The target is a bacterial DUF433 domain-containing protein.

Target sequence: MSNTPNSEPLSRLRELVTSDPEIMRGTPVFKGTRIPVDLVADMLAQGATAQEILEGYPPLSEEMISLAPLHTLVLPMQRNPNRPDPRPALP

Starting nanobody, numbered sequentially along its chain: QVQLVESGGGLVQPRGSLRLSCAASGFTDRILLMSWYRQAPGKEREMVSTIFSLLGSTNYSDSVKGRFTISRDNAKNTVYLHMNSLKPEDTAVYYCNALLVGSNPWGQGTQVTVSS

Folding the sequences together gives this model.
């Protein structure tokens, strides 16, 4: 059927992140690493470039780094999937 | 502080081609990725394609792979969607979207209609 969620940025971020109670007390990290998603999002927010982060954290991919801000943007604002969005062109 | 303006939509025959443009303005050097989405009448908005700013990696939905190509012209701060082998089911409003730290702006959309 449709695999659109696997390539959609938010769906893709969710696939790249894991929370395991035995890893950093369940802190969300990028799969295959011990690097917290929020650490990367915070570095970007403080002005680090994606290039600088890639060089400093070699296990990360461009995709992981670029998608990290979605974790911060989405968490405080969980959309209700059963409710119509009154402004379809606005996030 | 980024504004996105789509253009290039229109009416096209099946198996035809069309190029959409998304011009970004404002503080564009902090854009992490840009995406095309589309929404057909009565359907949910769906992702079409994404291009990442740093290395230029691309992703496509399964429904458009092999037919659509996303590209970026850094000098013009513009992302393109080359649509080939168009089908009536590609009829939709196409929206440009950008991801930055702290914001996720959308354009206003451009209509693509593939006649049957």
């Amino acid at each position: 059927m449709s695999n659109t969620p696997n390539s959609e940025p938010l769906s893709r971020l969710r696939e790249l992140v894991t929370s395991d109670p035995e890893i950093m007390r369940g802190t969300p990290v990028f799969k295959g690493t011990r690097i917290p998603v929020d650490l990367v999002a915070d570095m970007l927010a403080q002005g680090a470039t994606a290039q600088e982060i890639l060089e400093g954290y070699p296990p990360l991919s461009e995709e992981m780094i670029s998608l990290a801000p979605l974790h911060t943007l989405v968490l405080p604002m969980q959309r209700n999937p059963n409710r119509p969005d009154p402004r379809p062109a606005l996030p | 502080q980024v504004q996105l303006v789509e253009s290039g939509g229109g009416l096209v025959q099946p198996r035809g081609s069309l190029r959409l443009s998304c011009a970004a303005s404002g503080f564009t050097d902090r854009i992490l990725l840009m995406s095309w989405y589309r929404q057909a009448p009565g359907k949910e908005r769906e992702m079409v394609s994404t291009i990442f700013s740093l290395l230029g990696s691309t992703n496509y939905s399964d429904s458009v792979k092999g037919r659509f190509t996303i590209s970026r012209d850094n000098a013009k701060n513009t992302v393109y969607l080359h649509m080939n082998s168009l089908k009536p089911e590609d009829t939709a409003v196409y929206y440009c979207n950008a991801l930055l730290v702290g914001s996720n702006p959308w354009g206003q959309g451009t209509q693509v209609t593939v006649s049957s």

All structures and binding effects described here are computed estimates that await experimental confirmation.

## Trial 1: Three aromatic side chains

In the starting binder, S57 in CDR2 hydrogen-bonds to target E62, while in CDR3, V101 rests against target L44 and A45 and S103 grazes target L73. Introduced together, S57Y+V101W+S103F give a predicted affinity that is compromised.

The binder shifts: Y57 meets target E8 and P9, W101 moves to target A50, Q51, L54 and E62, and F103 brushes target T49. Binder Y37 loses its hydrogen bond to target E8. The added bulk may not fit the original arrangement, though no single replacement can be blamed. The starting design remains the current lead.

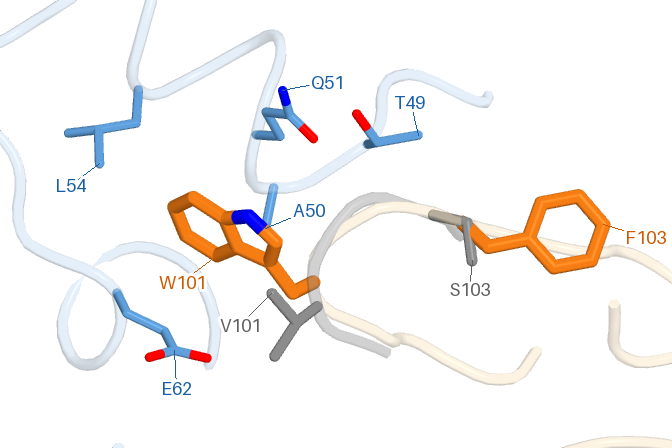
V101W and S103F near target T49, A50, Q51, L54 and E62, with the old binder overlaid on the new pose (old side chains gray, new ones orange, target residues blue). Here and below, any dashes link polar atoms that lie close in one sampled model; the text follows the consensus of the predictions, so the two can differ.

## Trial 2: A replacement in each loop

R30S+S57A+V101L alters the same S57 and V101, along with binder R30, which hydrogen-bonds to the backbone of target L44 and A48. The computed verdict on this variant is detrimental.

The binder docks differently, with S30 making no lasting contact, A57 against target P9, and L101 bonding through its backbone to target A50 and Q51. Removing two hydrogen-bonding side chains plausibly loosens the original placement. None of the three is kept.

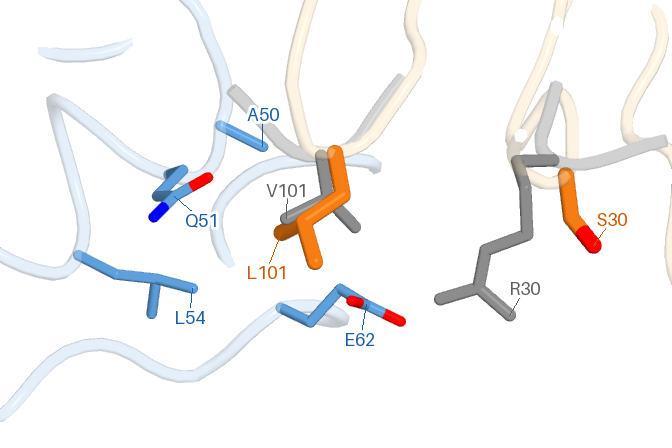
V101L and R30S with target A50, Q51, L54 and E62, the old binder overlaid on the new pose.

## Trial 3: Histidine at 59

N59H replaces a CDR2 asparagine that lies against target S7 and hydrogen-bonds to target E63. It would seem that N59H leaves predicted affinity for the target higher.

H59 keeps both interactions and also packs against E63. The imidazole ring probably offers more contact surface while remaining polar enough for a glutamate neighbor. This variant becomes the current lead.

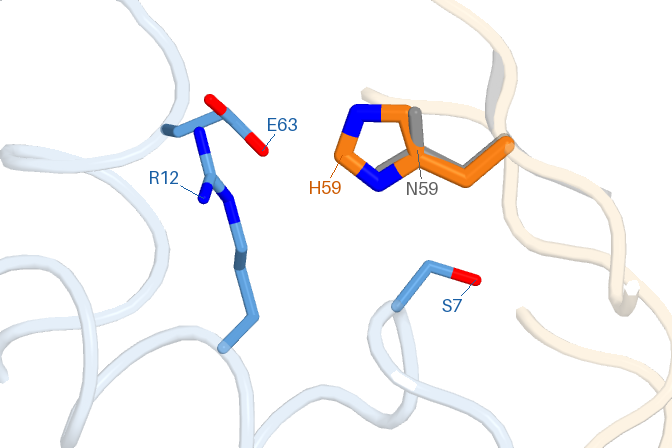
N59H beside target S7, R12 and E63.

## Trial 4: Tyrosine at 52

F52Y adds a hydroxyl to the CDR2 ring that lies across the helical target residues E62, E63, S66 and L67. Introduced into the binder, it improves the modelled affinity.

Y52 touches the same four residues. A polar rim may suit this partly acidic patch, but the contacts do not explain the gain: binder L54 and S57 lose backbone hydrogen bonds to target E62, and binder H59 loses its bond to target E63. The current lead now carries F52Y+N59H.

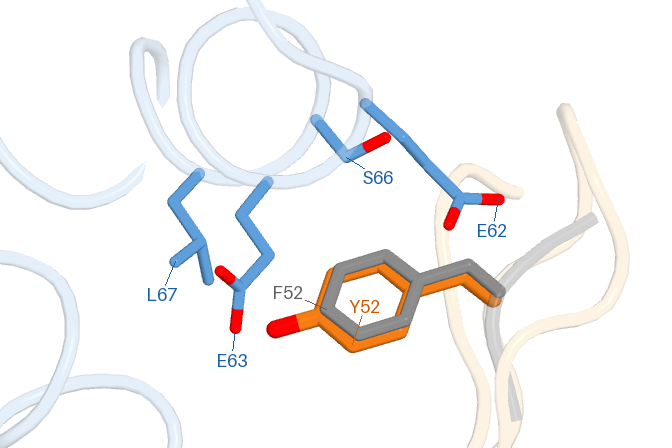
F52Y against target E62, E63, S66 and L67.

## Trial 5: Aspartate at 52

Y52D exchanges that ring, with its contacts to target E62, E63, S66 and L67, for a short acidic side chain. The predicted verdict is strongly detrimental.

No reliable bound arrangement emerges. Aspartate would surrender the ring's packing and bring negative charge toward two target glutamates, and either could contribute. Tyrosine stays.

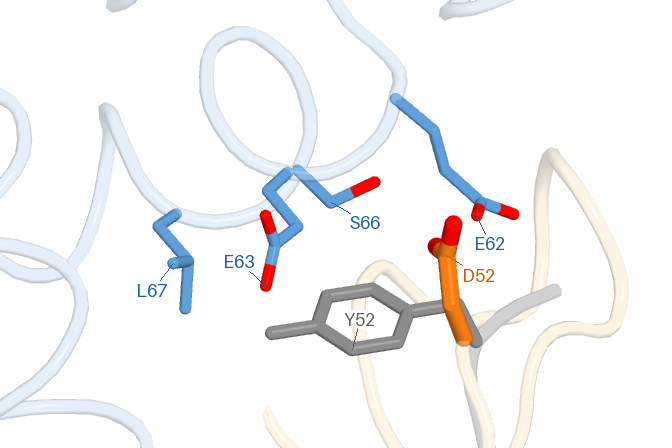
Y52D overlaid on the earlier pose, with target E62, E63, S66 and L67.

## Trial 6: Glycine at 53

S53G removes a CDR2 side chain that has no persistent contact with the target. The replacement appears to leave computed affinity lower.

G53 only skims target E62, so contacts offer little explanation. Glycine may make the loop too flexible between binder Y52 and L54, both of which press on the target. Serine is retained.

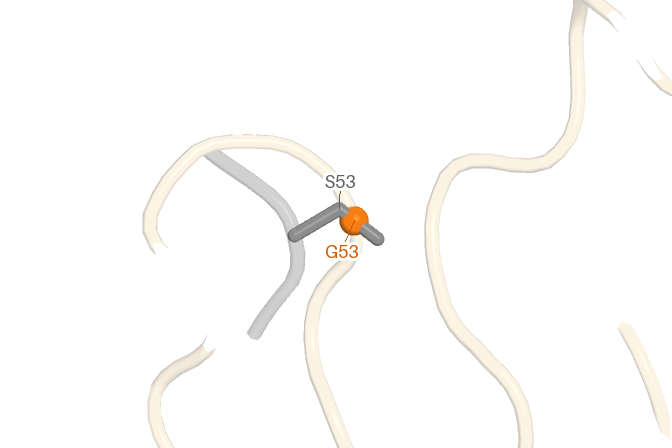
S53G, with no target residue near enough to be drawn.

## Trial 7: Positions 35, 52 and 99

S35V+Y52F+L99N changes binder S35, at the edge of target P9, Y52 on its helical patch, and L99, which leans on target L70. Together they give a predicted affinity that is severely compromised.

The pose shifts. V35 still only grazes P9 and F52 keeps the ring's partners, but N99 nearly loses L70. Binder L54 and H59 regain their hydrogen bonds without rescuing the design. Undoing F52Y probably costs something, and losing a leucine-to-leucine contact may cost more, although L99N is not tested alone. The current lead stands.

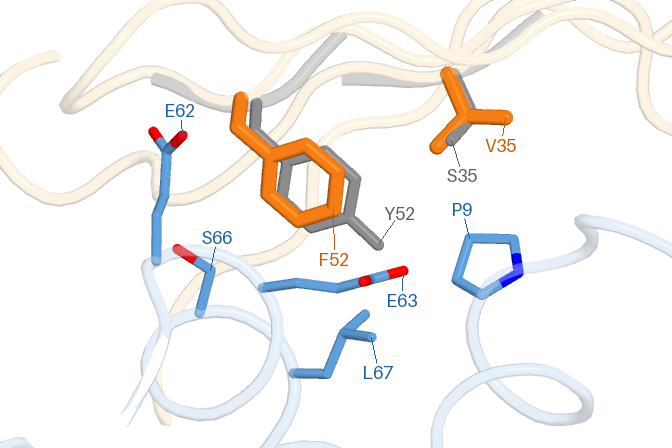
Y52F and S35V with target P9, E62, E63, S66 and L67.

## Trial 8: Asparagine at 55

L55N replaces a CDR2 leucine that lies against target E62 and hydrogen-bonds to it through the backbone. By computation, the variant is detrimental.

The binder adopts another pose, leaving N55 in faint contact with target S7, E8 and P9. Asparagine's polar amide and different backbone preferences may disturb the turn that holds E62. Leucine stays.

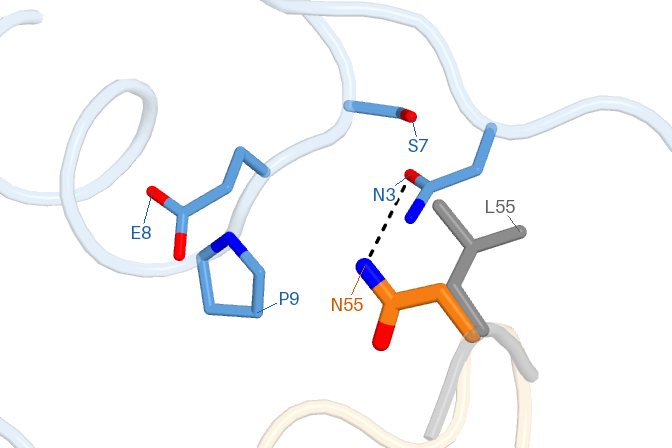
L55N near target N3, S7, E8 and P9, the old binder overlaid on the new pose.

## Trial 9: Proline at 50

T50P falls at the start of CDR2, where threonine makes only glancing contact with target P9. It would seem to leave expected affinity far lower.

The model finds no dependable placement for this binder. Proline restricts the backbone and lacks an amide hydrogen, so distortion of the strand leading into CDR2 is a likelier cause than the loss of so small a contact. Threonine is kept.

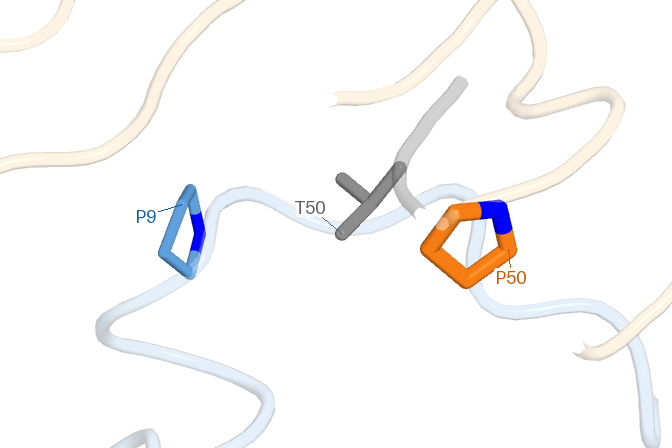
T50P beside target P9.

## Trial 10: Serine at 104

N104S shortens a CDR3 residue that lightly touches target L70 and L73. Introduced into the binder, it gives a predicted affinity that is essentially conserved.

S104 brushes only L73. Exchanging small polar residues at the margin of the interface probably alters little, and the replacement is not carried forward.

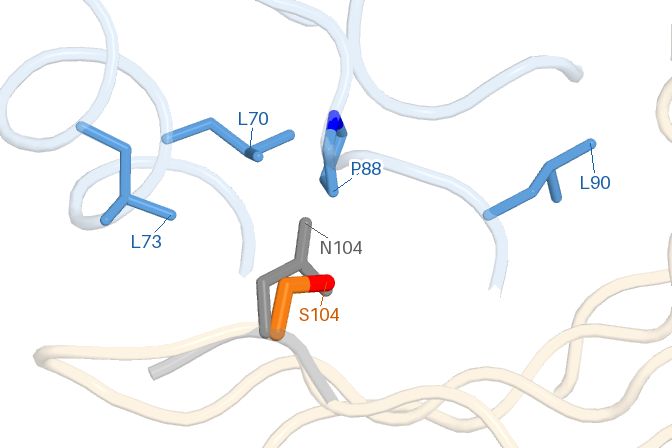
N104S near target L70, L73, P88 and L90.

## Trial 11: Valine at 52

Y52V puts a small branched side chain in place of the ring covering target E62, E63, S66 and L67. The modelled verdict is heavily detrimental.

The binder settles differently, with V52 against target P9 and L70. Since valine adds no charge, the result suggests that losing the broad ring is damaging in itself and that hydrophobicity cannot substitute for it. The current lead keeps Y52.

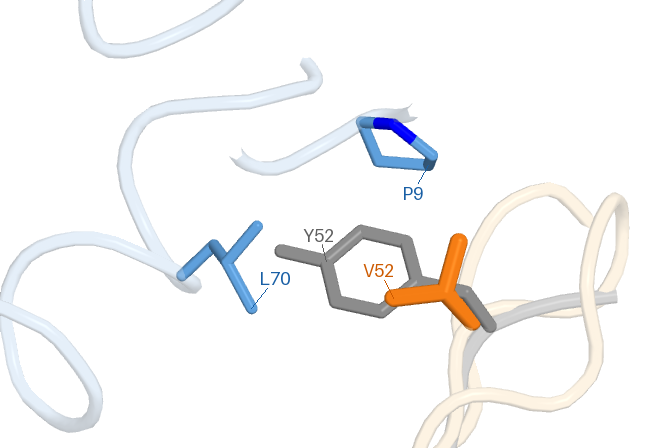
Y52V with target P9 and L70, the old binder overlaid on the new pose.

## Trial 12: Positions 32, 55 and 102

L32F+L55A+G102N alters binder L32, which contacts target S66 and P69, L55 on target E62, and G102 at the fringe of target L73. The combination seems to leave predicted affinity about where it was.

F32 additionally reaches target L44, while A55 scarcely meets E62 and N102 skims target A45 and L73. Binder L33 and L99 gain packing on target P9 and P69, respectively, but binder Y52 loses target E62 and E63, and binder L54 loses target Q51. Gains and losses may cancel. The set is not adopted.

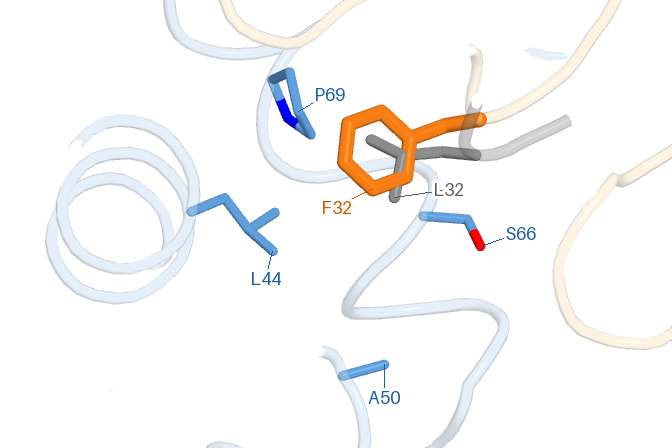
L32F among target L44, A50, S66 and P69.

## Trial 13: Arginine at 52

Y52R places a positive side chain where the ring meets target E62, E63, S66 and L67. Once it is introduced, computed affinity is greatly compromised.

No trustworthy pose is obtained. Although arginine complements the glutamates in charge, its flexible chain probably cannot reproduce the ring's fit. With aspartate and valine also faring badly, shape appears to matter more here than charge. Y52 remains.

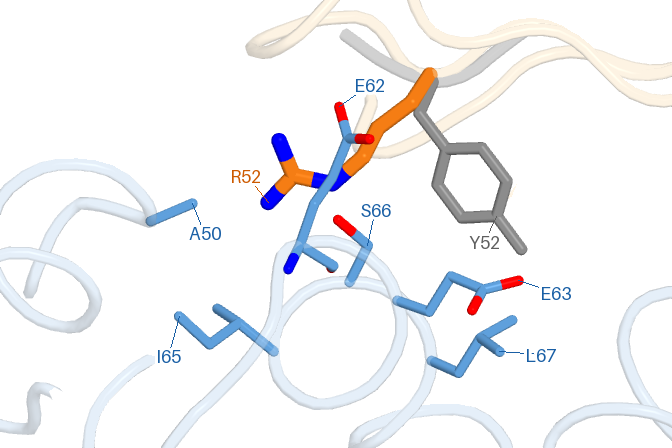
Y52R overlaid on the earlier pose, with target A50, E62, E63, I65, S66 and L67.

## Trial 14: Aspartate at 57

S57D replaces the binder serine that hydrogen-bonds to target E62. The predicted verdict on this variant is detrimental.

D57 puts its negative charge close to E62, making repulsion the likely cause. Binder G56 also loses its backbone bond to E62, and binder L54 loses contact with target L54. A restored backbone bond from binder L54 to E62 and packing of binder L32 on target L44 apparently do not compensate. Serine stays.

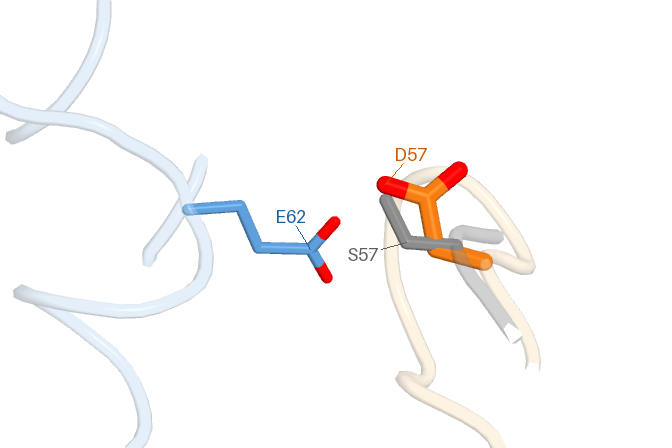
S57D beside target E62.

## Trial 15: Positions 55, 103 and 104

L55N+S103D+N104R changes binder L55, on target E62, and two peripheral CDR3 residues: S103 near target L73, and N104 near target L70 and L73. It would seem that the set leaves modelled affinity much lower.

No convincing complex is predicted, so new contacts cannot be assigned. L55N is already unfavorable alone, and two charges beside target leucines may add to the penalty. The current lead is unchanged.

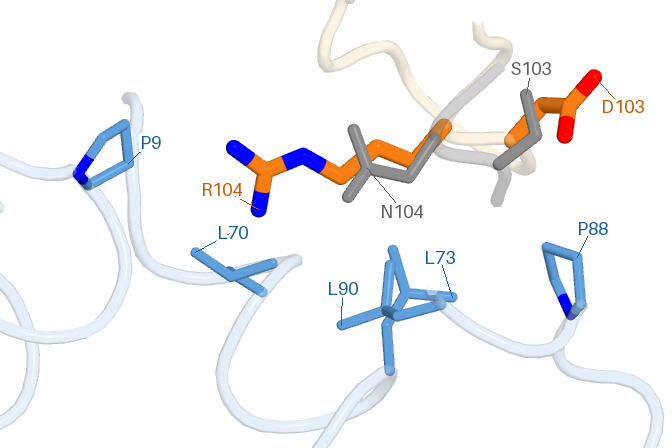
N104R and S103D overlaid on the earlier pose, with target P9, L70, L73, P88 and L90.

## Trial 16: Positions 34, 101 and 102

M34T+V101A+G102D alters binder M34, which has no stable target contact, V101 on target L44 and A45, and G102, just within reach of target L73. Introduced together, they give a predicted affinity that is improved.

Each new residue contacts the target much as its predecessor does. Elsewhere, binder L32 gains target L44 and binder L33 gains target L67, while binder R30 loses its bond to the L44 backbone. A smaller residue at 101 or an internal adjustment around 34 might let CDR1 settle closer, but the credit cannot be divided. All three join the current lead.

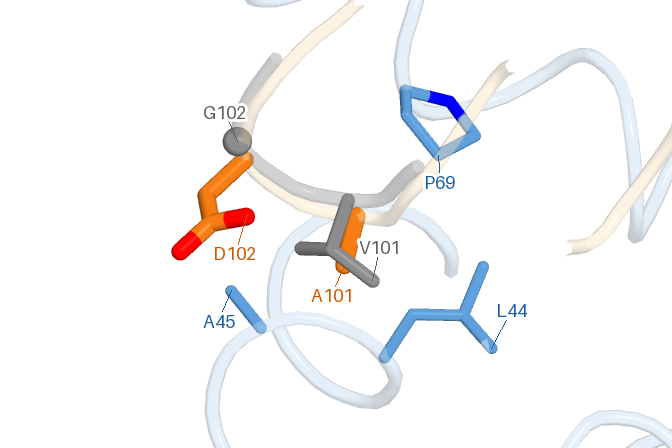
V101A and G102D with target L44, A45 and P69.

## Trial 17: Arginine at 54

L54R replaces the binder leucine nestled among target A50, Q51, L54 and E62. The computed verdict is detrimental.

R54 retains only E62. Binder R30 also loses its hold on target G47 and A48, and binder Y52 no longer packs against E62. This site seems to prefer a compact nonpolar side chain despite the neighboring acid. Leucine is retained.

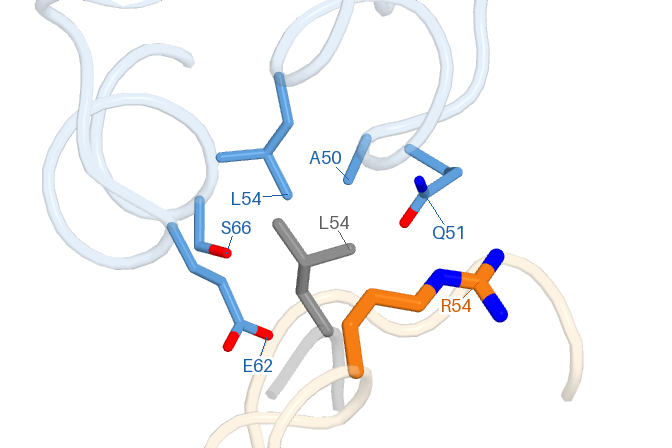
L54R among target A50, Q51, L54, E62 and S66.

## The resulting design

The best design overall carries M34T+F52Y+N59H+V101A+G102D. It is predicted to bind far better than the starting nanobody, and its interface is modelled with confidence.

Final sequence: QVQLVESGGGLVQPRGSLRLSCAASGFTDRILLTSWYRQAPGKEREMVSTIYSLLGSTHYSDSVKGRFTISRDNAKNTVYLHMNSLKPEDTAVYYCNALLADSNPWGQGTQVTVSS

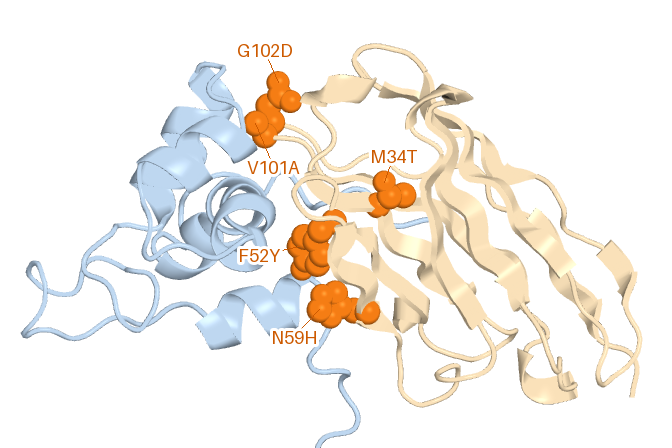
The whole final complex, with the target pale blue, the binder pale orange and the side chains that differ from the start as orange spheres.

## What the target wants from a binder

The predictions favor a CDR2 fitted closely to the target helix bearing E62, E63, S66 and L67. Binder position 52 needs an aromatic ring, with tyrosine preferred to phenylalanine. Leucine suits 54, and serine at 57 joins the backbones of 55 and 56 in hydrogen-bonding to target E62. Histidine is preferred to asparagine at 59, beside target S7.

Around this center, nonpolar binder residues L32, L33, L99 and A101 cover target L44, A45, S66, L67, P69 and L70. Binder R30 bonds to the target backbone at G47 and A48, while framework Y37 and M47 meet target E8, with M47 also on S7. Arginine at 30, leucine at 99 and a small side chain at 101 appear favorable, though that evidence comes only from combined replacements.

The predictions disfavor aspartate, valine or arginine at binder position 52, aspartate at 57, and replacements likely to disturb the shape of CDR2: proline at 50, glycine at 53 and asparagine at 55. Arginine helps at neither 52 nor 54, which suggests that this acidic surface is better met by close packing and neutral hydrogen-bond donors than by opposite charge alone.